A nanobody against a DUF6894 protein from Sphingobium

The starting design was a nanobody that laid its third binding loop, CDR3, across the strands and helices of its target, a DUF6894 domain-containing protein from Sphingobium. All structures and binding effects described here were computed by a prediction model, and none was measured at the bench.

Target sequence: MMMPKFRFQIDDGVENDDAWLDLPDLDAARMEAARFMGDMVRDSAVSLWQAGVLQLTAMDENGLYLFEITVMSMDAPALSKTRRS

Starting nanobody: EVQLLESGGGEVQPGGSLRLSCAASGFTIGSNNMSWYRQAPGKQREWVSTILYDGTTKYAESVKGRFTISRDNAKNTLYLQMSSLRAEDTAVYYCAKRPKLEDVLKLGLPPYYWGQGTLVTVKP

Here is the predicted structure of the unmutated complex.
Amino acid sequence: MMMPKFRFQIDDGVENDDAWLDLPDLDAARMEAARFMGDMVRDSAVSLWQAGVLQLTAMDENGLYLFEITVMSMDAPALSKTRRS
Amino acid sequence: EVQLLESGGGEVQPGGSLRLSCAASGFTIGSNNMSWYRQAPGKQREWVSTILYDGTTKYAESVKGRFTISRDNAKNTLYLQMSSLRAEDTAVYYCAKRPKLEDVLKLGLPPYYWGQGTLVTVKP
């Protein structure tokens, strides 16, 4: 039995990439996407703070949009008076 | 296996220039997005510049106009030309590559490959 295919696309504000995965169902796709996003944030928190956003989009093999996970970072207004770069 | 080896760091006066190199092995630089990051003492690692596989370049605002990212595909080497250096540019500079997303997910690779870094010191 062939498993469904999912396309994950990730964008960190600087570069993007995508992958095709064979996963048993939508719940499996959600869990895999969440695990990956956790790993991304853990490995490179600095990229999140420089870009302000990290986004994963999931589609089925026909291009149907299924879900997205977005992690956003933002300083409070009191902190934004100085440049952080 | 993927390896990244930075070189070219050193001490320089304010306003000076340095060229950093990153020799890559285990993959083709010209087919991948490549980045430079830096980490100053006591600070978080920060993104500096990226060259996309198609040659498009991107820069952090703090270095735009002073730093130039480039590559030599024949030598499989990434470069960062730094000019008009300032004290705040003092940091360890890292060459970085994200593995293809498919490989991270299917093979359990880390989200990033990092070199060991090269120290740039801009004297006060």
């Amino acid at each position: 039995m062939m498993m469904p295919k999912f396309r994950f696309q990730i964008d960190d504000g600087v570069e993007n990439d995508d992958a095709w995965l064979d996963l048993p169902d939508l719940d499996a796709a959600r869990m895999e996407a969440a695990r990956f996003m956790g790993d991304m944030v853990r490995d490179s928190a600095v990229s999140l703070w420089q870009a302000g956003v990290l986004q994963l989009t999931a589609m089925d093999e026909n291009g149907l949009y299924l879900f997205e996970i977005t992690v956003m970072s933002m300083d409070a207004p009191a902190l934004s008076k100085t440049r952080r770069s | 296996e993927v390896q990244l080896l930075e070189s070219g760091g050193g001490e320089v006066q304010p306003g000076g220039s340095l060229r950093l190199s990153c020799a890559a092995s285990g993959f083709t630089i010209g087919s991948n997005n490549m980045s430079w990051y830096r980490q100053a003492p006591g600070k978080q690692r920060e993104w500096v510049s990226t060259i996309l596989y198609d040659g498009t370049t991107k820069y952090a605002e703090s270095v735009k106009g002073r730093f130039t990212i480039s590559r030599d595909n024949a030598k499989n080497t990434l470069y960062l030309q730094m000019s008009s250096l300032r004290a705040e540019d003092t940091a360890v500079y890292y060459c970085a590559k994200r593995p293809k997303l498919e490989d991270v997910l299917k093979l359990g690779l880390p989200p990033y490959y990092w070199g060991q870094g090269t120290l740039v010191t801009v004297k006060p």

Numbering runs sequentially along each chain and follows no antibody scheme. In CDR3, Leu101, Val104 and Leu105 gathered around the target's Phe36, while Pro111 and Tyr112 rested near its Asp43. Binder Arg98 formed salt bridges with Asp12 and Glu15 in a target loop, which also met the nanobody's Asn33, Trp47, Thr50, Leu52 and Lys58.

The first variant was L52I+K100R+Y112N. Binder Leu52 had touched target Glu15, Lys100 had grazed Asp17, and Tyr112 had lain against Asp43 and Ser44. Predicted affinity held about level, and the starting design stayed. The new arginine made a salt bridge with target Asp17, while the asparagine only brushed Ser44, so a gain may have offset a loss.

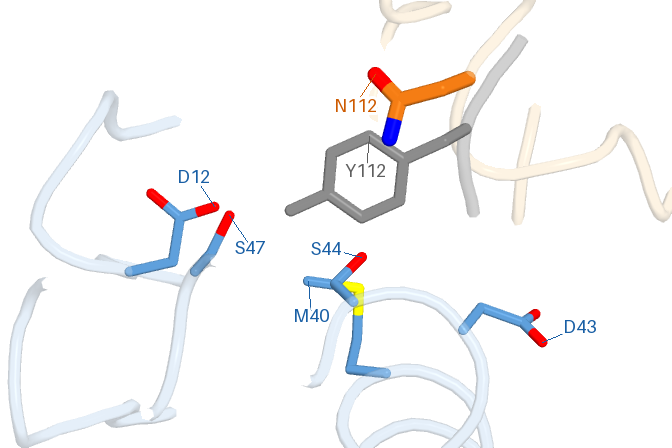
Y112N near target Asp43 and Ser44, with the old side chain gray, the new one orange and target residues blue. Only one of the repeated predictions is pictured each time, with dashes for its possible hydrogen bonds; the text follows the consensus of the predictions, so the two can differ.

P99V+K106R replaced a proline that skimmed target Asp17 and a lysine that touched Leu21 and hydrogen-bonded to the Trp20 backbone. There was little difference in predicted affinity, and neither change was kept. Arginine preserved the hydrogen bond but lost Leu21, suggesting that this contact mattered little here.

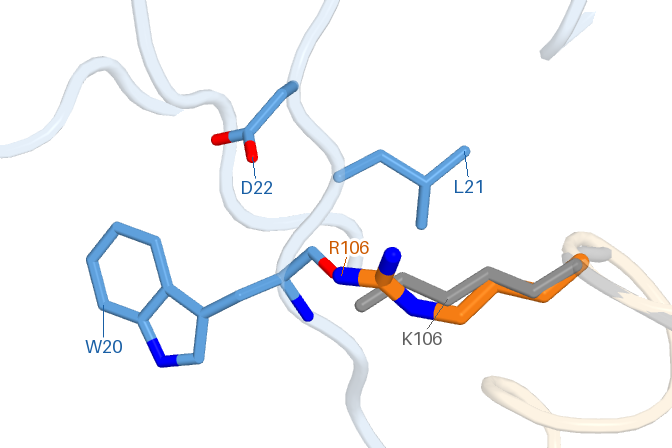
K106R beside target Trp20, Leu21 and Asp22.

In V104I+P111I, the outgoing valine had touched target Phe36, and the proline Asp39, Met40 and Asp43. Predicted affinity rose sharply, making this the best design so far. Both isoleucines kept those contacts, and binder Ile111 also reached the target's Phe36. Fuller burial of that aromatic ring may explain the gain, although the two changes were not separated.

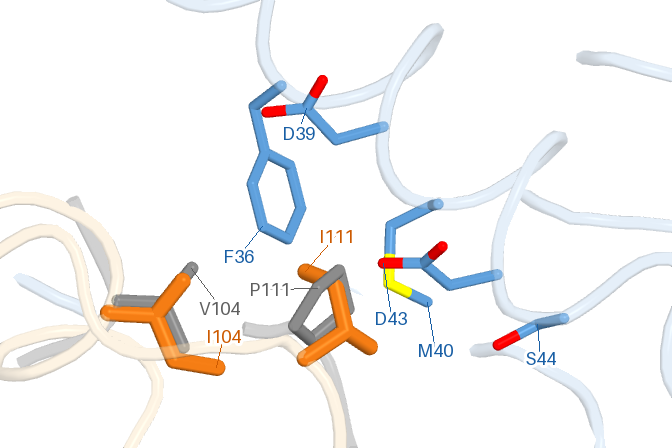
P111I and V104I with target Phe36, Asp39, Met40 and Asp43.

E102A+L105F altered a glutamate lying against target Ala19 and a leucine touching Leu21 and Phe36. Predicted affinity fell, and the pair was dropped. The phenylalanine added target Phe8 and Glu32, but binder Ile104 lost Phe36 and binder Lys106 lost Trp20 and Leu21. The larger ring may have displaced its neighbours, while the alanine made only faint contact.

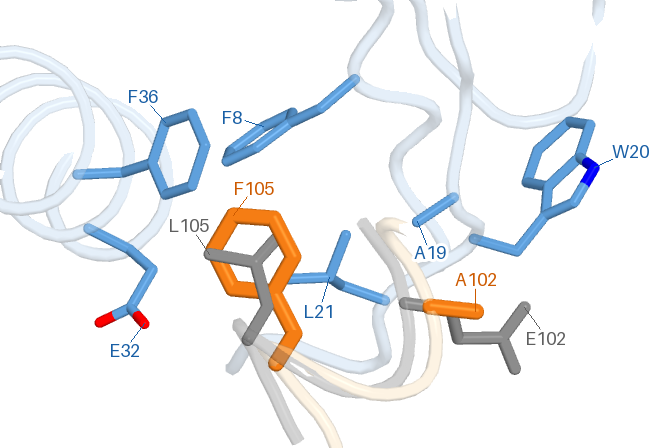
L105F and E102A among target Phe8, Ala19, Leu21, Glu32 and Phe36.

Next came L52K+I111P, where the leucine had grazed target Val14 and the isoleucine had spanned Phe36, Asp39, Met40 and Asp43. A large decrease in predicted affinity followed. The lysine hydrogen-bonded to target Asn16, and the proline failed to reach Phe36. This fitted a useful role for binder Ile111, though the lysine may also have carried a cost.

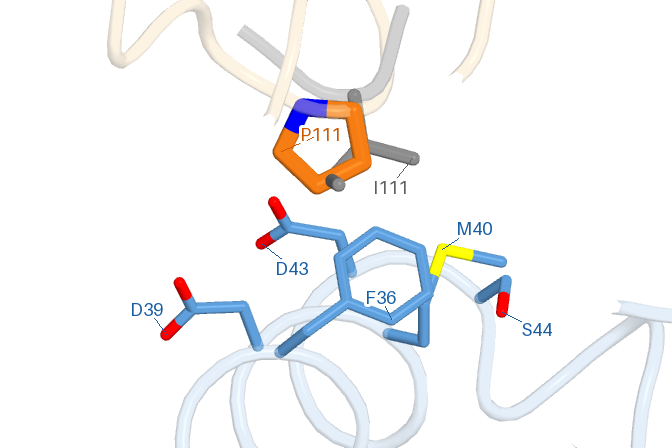
I111P facing target Phe36, Asp39, Met40 and Asp43.

S35R+L101Y changed a serine at the fringe of target Glu15 and a leucine contacting Ile10, Asp17, Asp18, Ala19 and Phe36. Predicted affinity increased, and both changes were carried forward. The arginine formed salt bridges with target Asp12 and Glu15 and touched Val14. The tyrosine traded target Asp18 and Ala19 for Met40, keeping a backbone hydrogen bond to Asp17. Nearby, binder Arg98 switched from Asp12 to Asp17, and binder Glu102 gained a hydrogen bond to the Trp20 backbone. Positive charge beside the acidic loop, the ring's longer reach, or both could have helped.

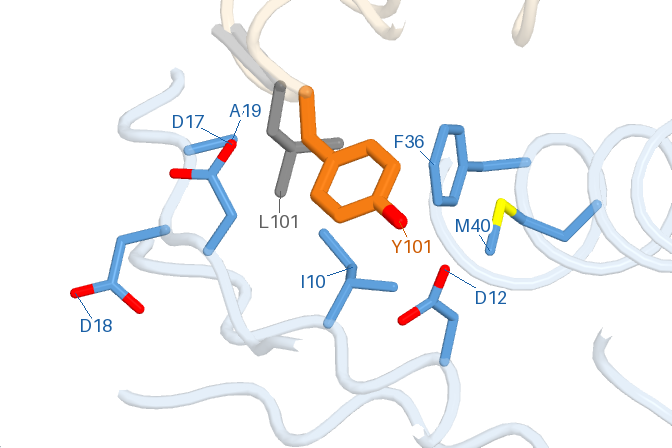
L101Y amid target Ile10, Asp17, Phe36 and Met40.

Of the residues replaced in Y53D+T56I+I104V, only the isoleucine had a steady target contact, with Phe36. Predicted affinity rose, and this became the best design so far. Valine still touched that ring and the other two positions remained out of steady contact, so the contacts did not explain the gain.

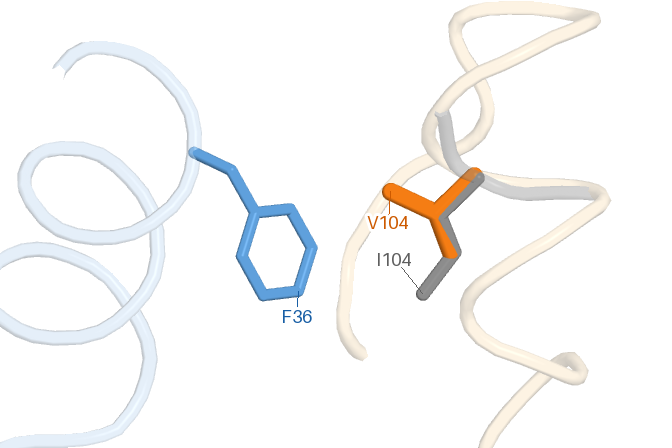
I104V next to target Phe36.

K100Y+E102S exchanged a lysine that brushed target Asp17 and the glutamate that touched Ala19 and Trp20. Predicted affinity fell steeply. The tyrosine added no firm contact, and the serine kept Ala19 but lost Trp20 and its backbone hydrogen bond. Serine was probably too short, and removing a positive charge near the acidic strand may also have hurt.

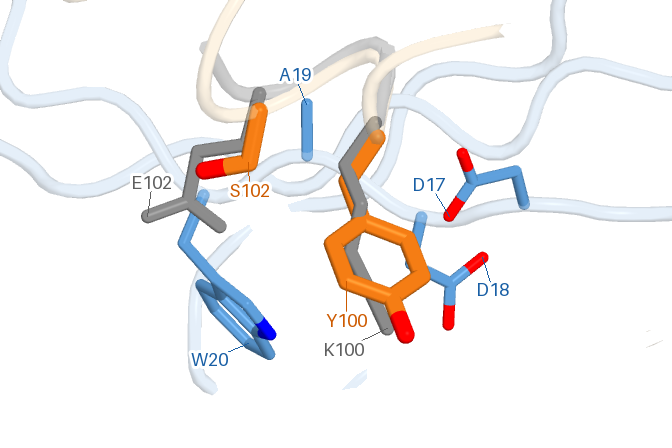
E102S and K100Y along target Asp17 to Trp20.

Before K58D+R98K, the lysine had hydrogen-bonded to the target's Val14 backbone, and the arginine had paired with Glu15 and Asp17. Predicted affinity decreased. All those bonds disappeared. Aspartate cannot donate a hydrogen bond as lysine does, and the new Lys98 apparently could not span the acids as arginine's broad tip had.

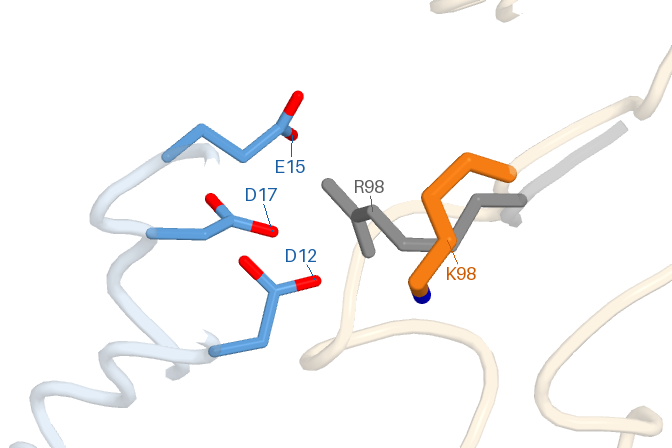
R98K with target Asp12, Glu15 and Asp17.

Y101L+I111R replaced two residues that both contacted target Phe36 and Met40. The result was a large fall in predicted affinity. The arginine found a salt bridge with target Asp17 but left Phe36, the leucine lost Met40, and binder Glu102 let go of Trp20. The new charge pair seemingly could not repay the lost packing.

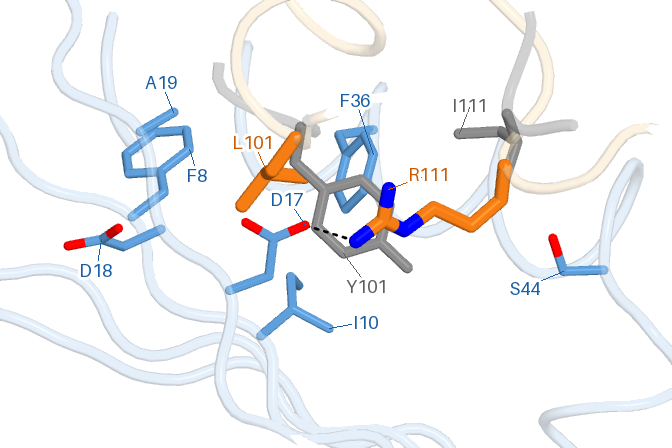
Y101L and I111R near target Ile10, Asp17 and Phe36.

In K106L+Y112S, the lysine had engaged the target's Trp20 backbone and Leu21, and the tyrosine had hydrogen-bonded to Ser44 and Ser47. Predicted affinity fell. Leucine retained only Leu21, while serine bonded to target Asp43 instead. Losing the original hydrogen bonds at either site could account for this.

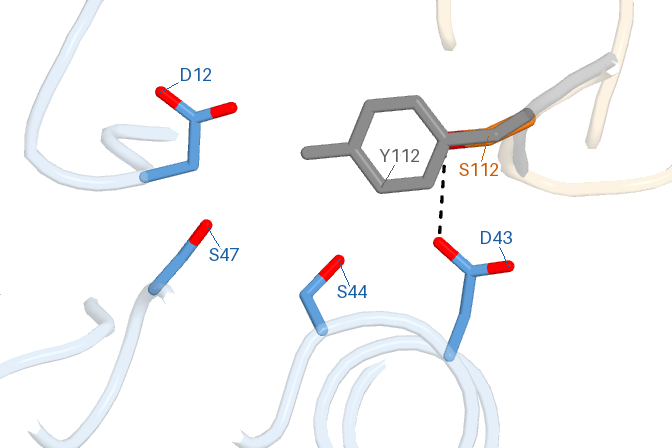
Y112S beside target Asp43, Ser44 and Ser47.

T50N+L52G changed a threonine resting on target Val14 and a leucine just reaching Glu15. Predicted affinity was essentially unchanged, and the best design so far stood. The asparagine kept Val14 and hydrogen-bonded to Glu15, but binder Asn33 and Arg35 lost their bonds to that glutamate, which seems simply to have swapped partners.

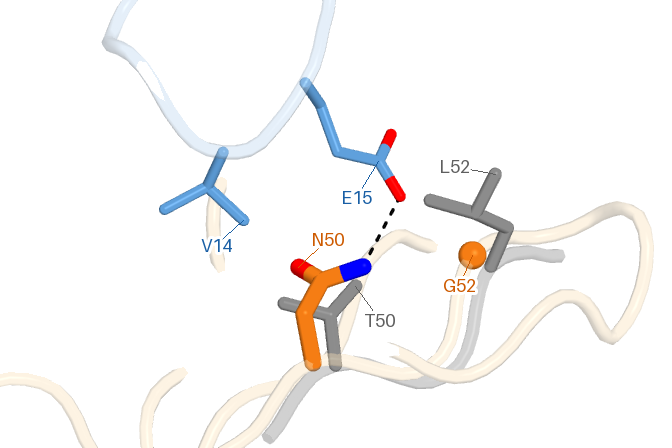
T50N and L52G by target Val14 and Glu15.

D53K+Y101L involved an aspartate with no lasting contact and the tyrosine that touched target Ile10, Asp17, Phe36 and Met40. Predicted affinity decreased greatly. Leucine took up Asp18 and Ala19 in place of Met40, while binder Arg98 lost target Asp17 and binder Glu102 lost Trp20. The tyrosine may have positioned its neighbours, though an effect of the charge reversal could not be excluded.

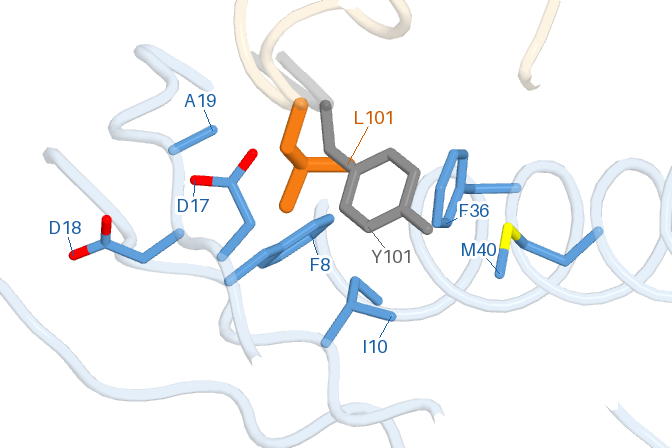
Y101L with target Asp17, Asp18, Ala19 and Met40.

K58V+Y101F removed the lysine bonded to the target's Val14 backbone and the hydroxyl of the tyrosine that reached Met40. Predicted affinity fell a long way. Valine made no stable contact, and phenylalanine left Met40 while gaining target Phe8, Gln9, Asp18 and Ala19. Binder Arg98 exchanged its salt bridges for one with Asp12. The hydroxyl may help seat the ring, but the missing lysine could share the blame.

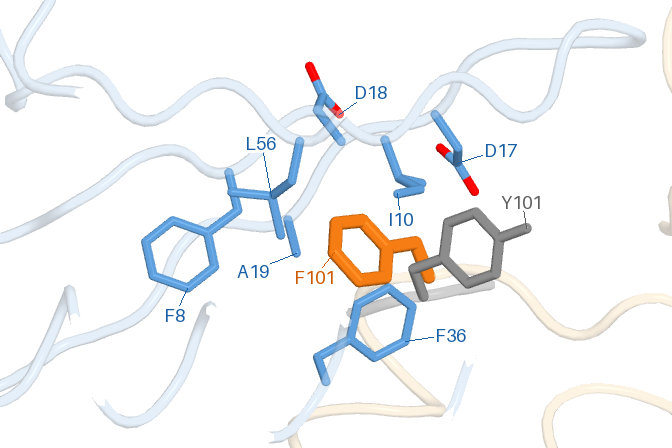
Y101F among target Phe8, Ile10, Asp17 and Phe36.

L52V+R98G+Y101W replaced the leucine grazing target Glu15, the arginine paired with Glu15 and Asp17, and the tyrosine whose backbone bonded to Asp17. Predicted affinity decreased sharply. Valine still grazed Glu15, glycine offered no contact, and tryptophan kept target Phe36 and Met40 and added Asp12 but lacked the backbone bond. Lost salt bridges and an oversized ring were both plausible causes.

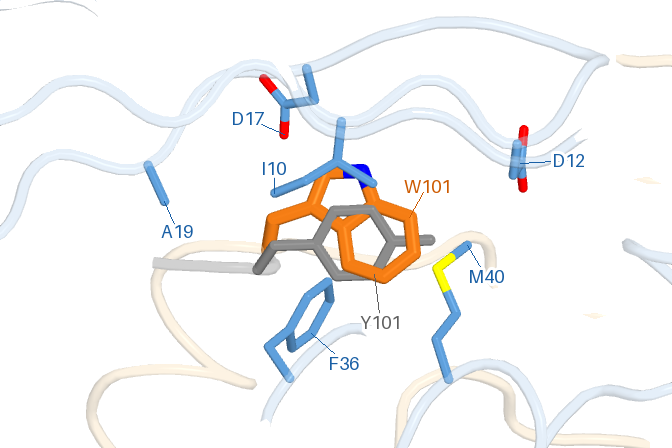
Y101W amid target Asp12, Asp17, Phe36 and Met40.

With L52F+E102D+V104A, the old residues had respectively skimmed target Glu15, touched Ala19 and Trp20, and leaned on Phe36. The fall in predicted affinity was large. Phenylalanine settled against Glu15, aspartate kept the Trp20 backbone bond without packing against that residue, and alanine scarcely reached Phe36. The shorter side chains probably loosened the fit of CDR3.

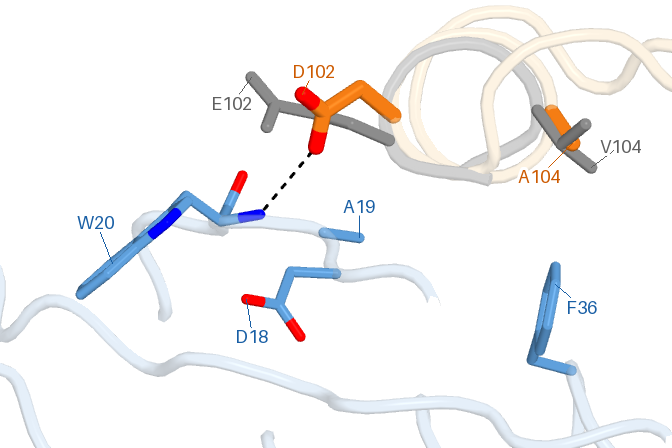
E102D and V104A with target Ala19, Trp20 and Phe36.

R35S+Y101L exchanged the arginine paired with target Asp12 and Glu15 and the tyrosine lying against Phe36 and Met40. Predicted affinity fell steeply. Serine only brushed Glu15, leucine missed Met40, and binder Arg98 and Glu102 lost target Asp17 and Trp20 respectively. This supported the value of the arginine and tyrosine together without dividing the credit.

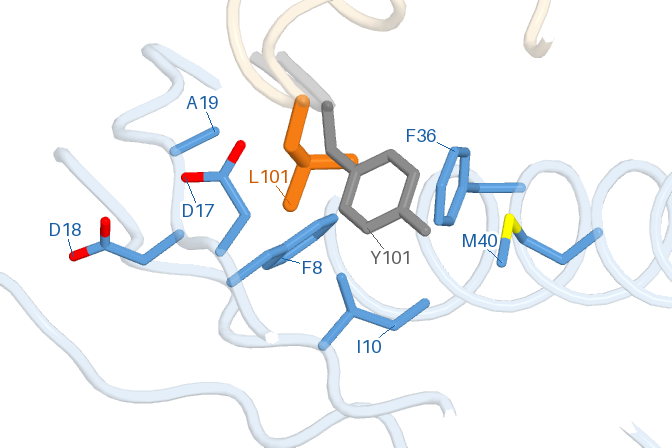
Y101L near target Ile10, Ala19, Phe36 and Met40.

Y101L+K106N changed the same tyrosine along with the lysine that met target Trp20 and Leu21. Predicted affinity showed a large decrease. Asparagine held the Trp20 backbone bond but not Leu21, leucine again missed target Met40, and binder Arg98 shifted from Glu15 and Asp17 to Asp12. Every variant that removed the tyrosine had fared much worse, which suggested it mattered, although it was never changed alone.

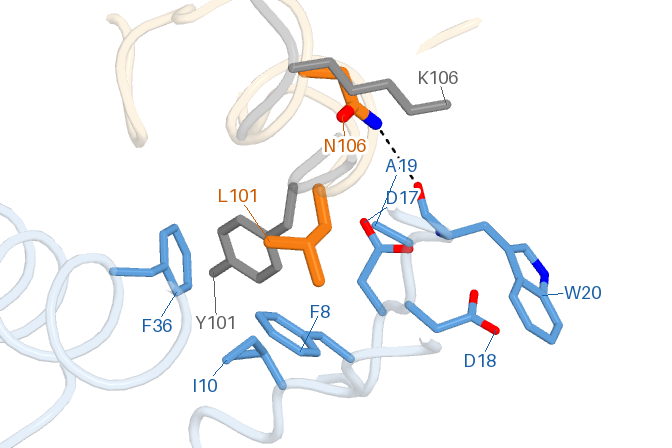
Y101L and K106N beside target Asp17, Trp20 and Phe36.

The best design overall carried S35R+Y53D+T56I+L101Y+P111I, with position 104 back at its original valine. Its predicted affinity was far above that of the start, and its interface was modelled with confidence.

Final nanobody: EVQLLESGGGEVQPGGSLRLSCAASGFTIGSNNMRWYRQAPGKQREWVSTILDDGITKYAESVKGRFTISRDNAKNTLYLQMSSLRAEDTAVYYCAKRPKYEDVLKLGLPIYYWGQGTLVTVKP

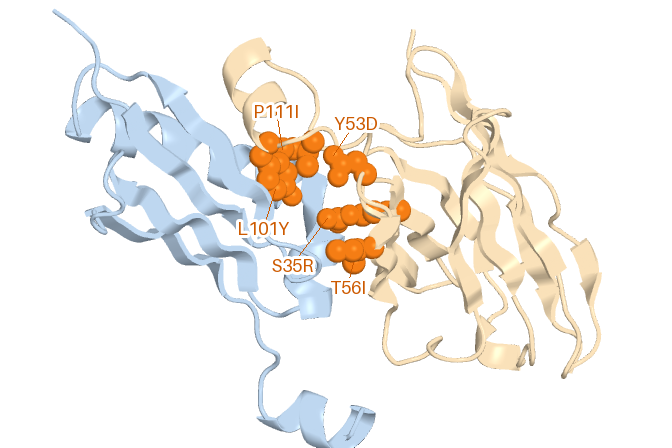
The final complex, with the target pale blue, the binder pale orange and side chains that differ from the start as orange spheres.

The predictions favored a binder that covered the target's Phe36 and Met40 with Tyr101 and Ile111, supported by medium-sized hydrophobic side chains at 104 and 105. They also favored arginines at binder positions 35 and 98, facing the target's acidic Asp12, Glu15 and Asp17. Around this core, the preferred design had hydrogen bonds from Glu102 and Lys106 to the target's Trp20 backbone, from Lys58 to its Val14 backbone, and from Tyr112 to its Ser44 and Ser47. Binder positions 50 and 52 tolerated some change, and Asp53 and Ile56 had no evident contact role.

Since changes always came in groups, advice on single positions remains an inference. Within that limit, the predictions argued against leucine, phenylalanine or tryptophan at binder position 101, proline or arginine at 111, shorter side chains at 102, alanine at 104 and phenylalanine at 105, and against giving up either arginine or the surrounding hydrogen bonds.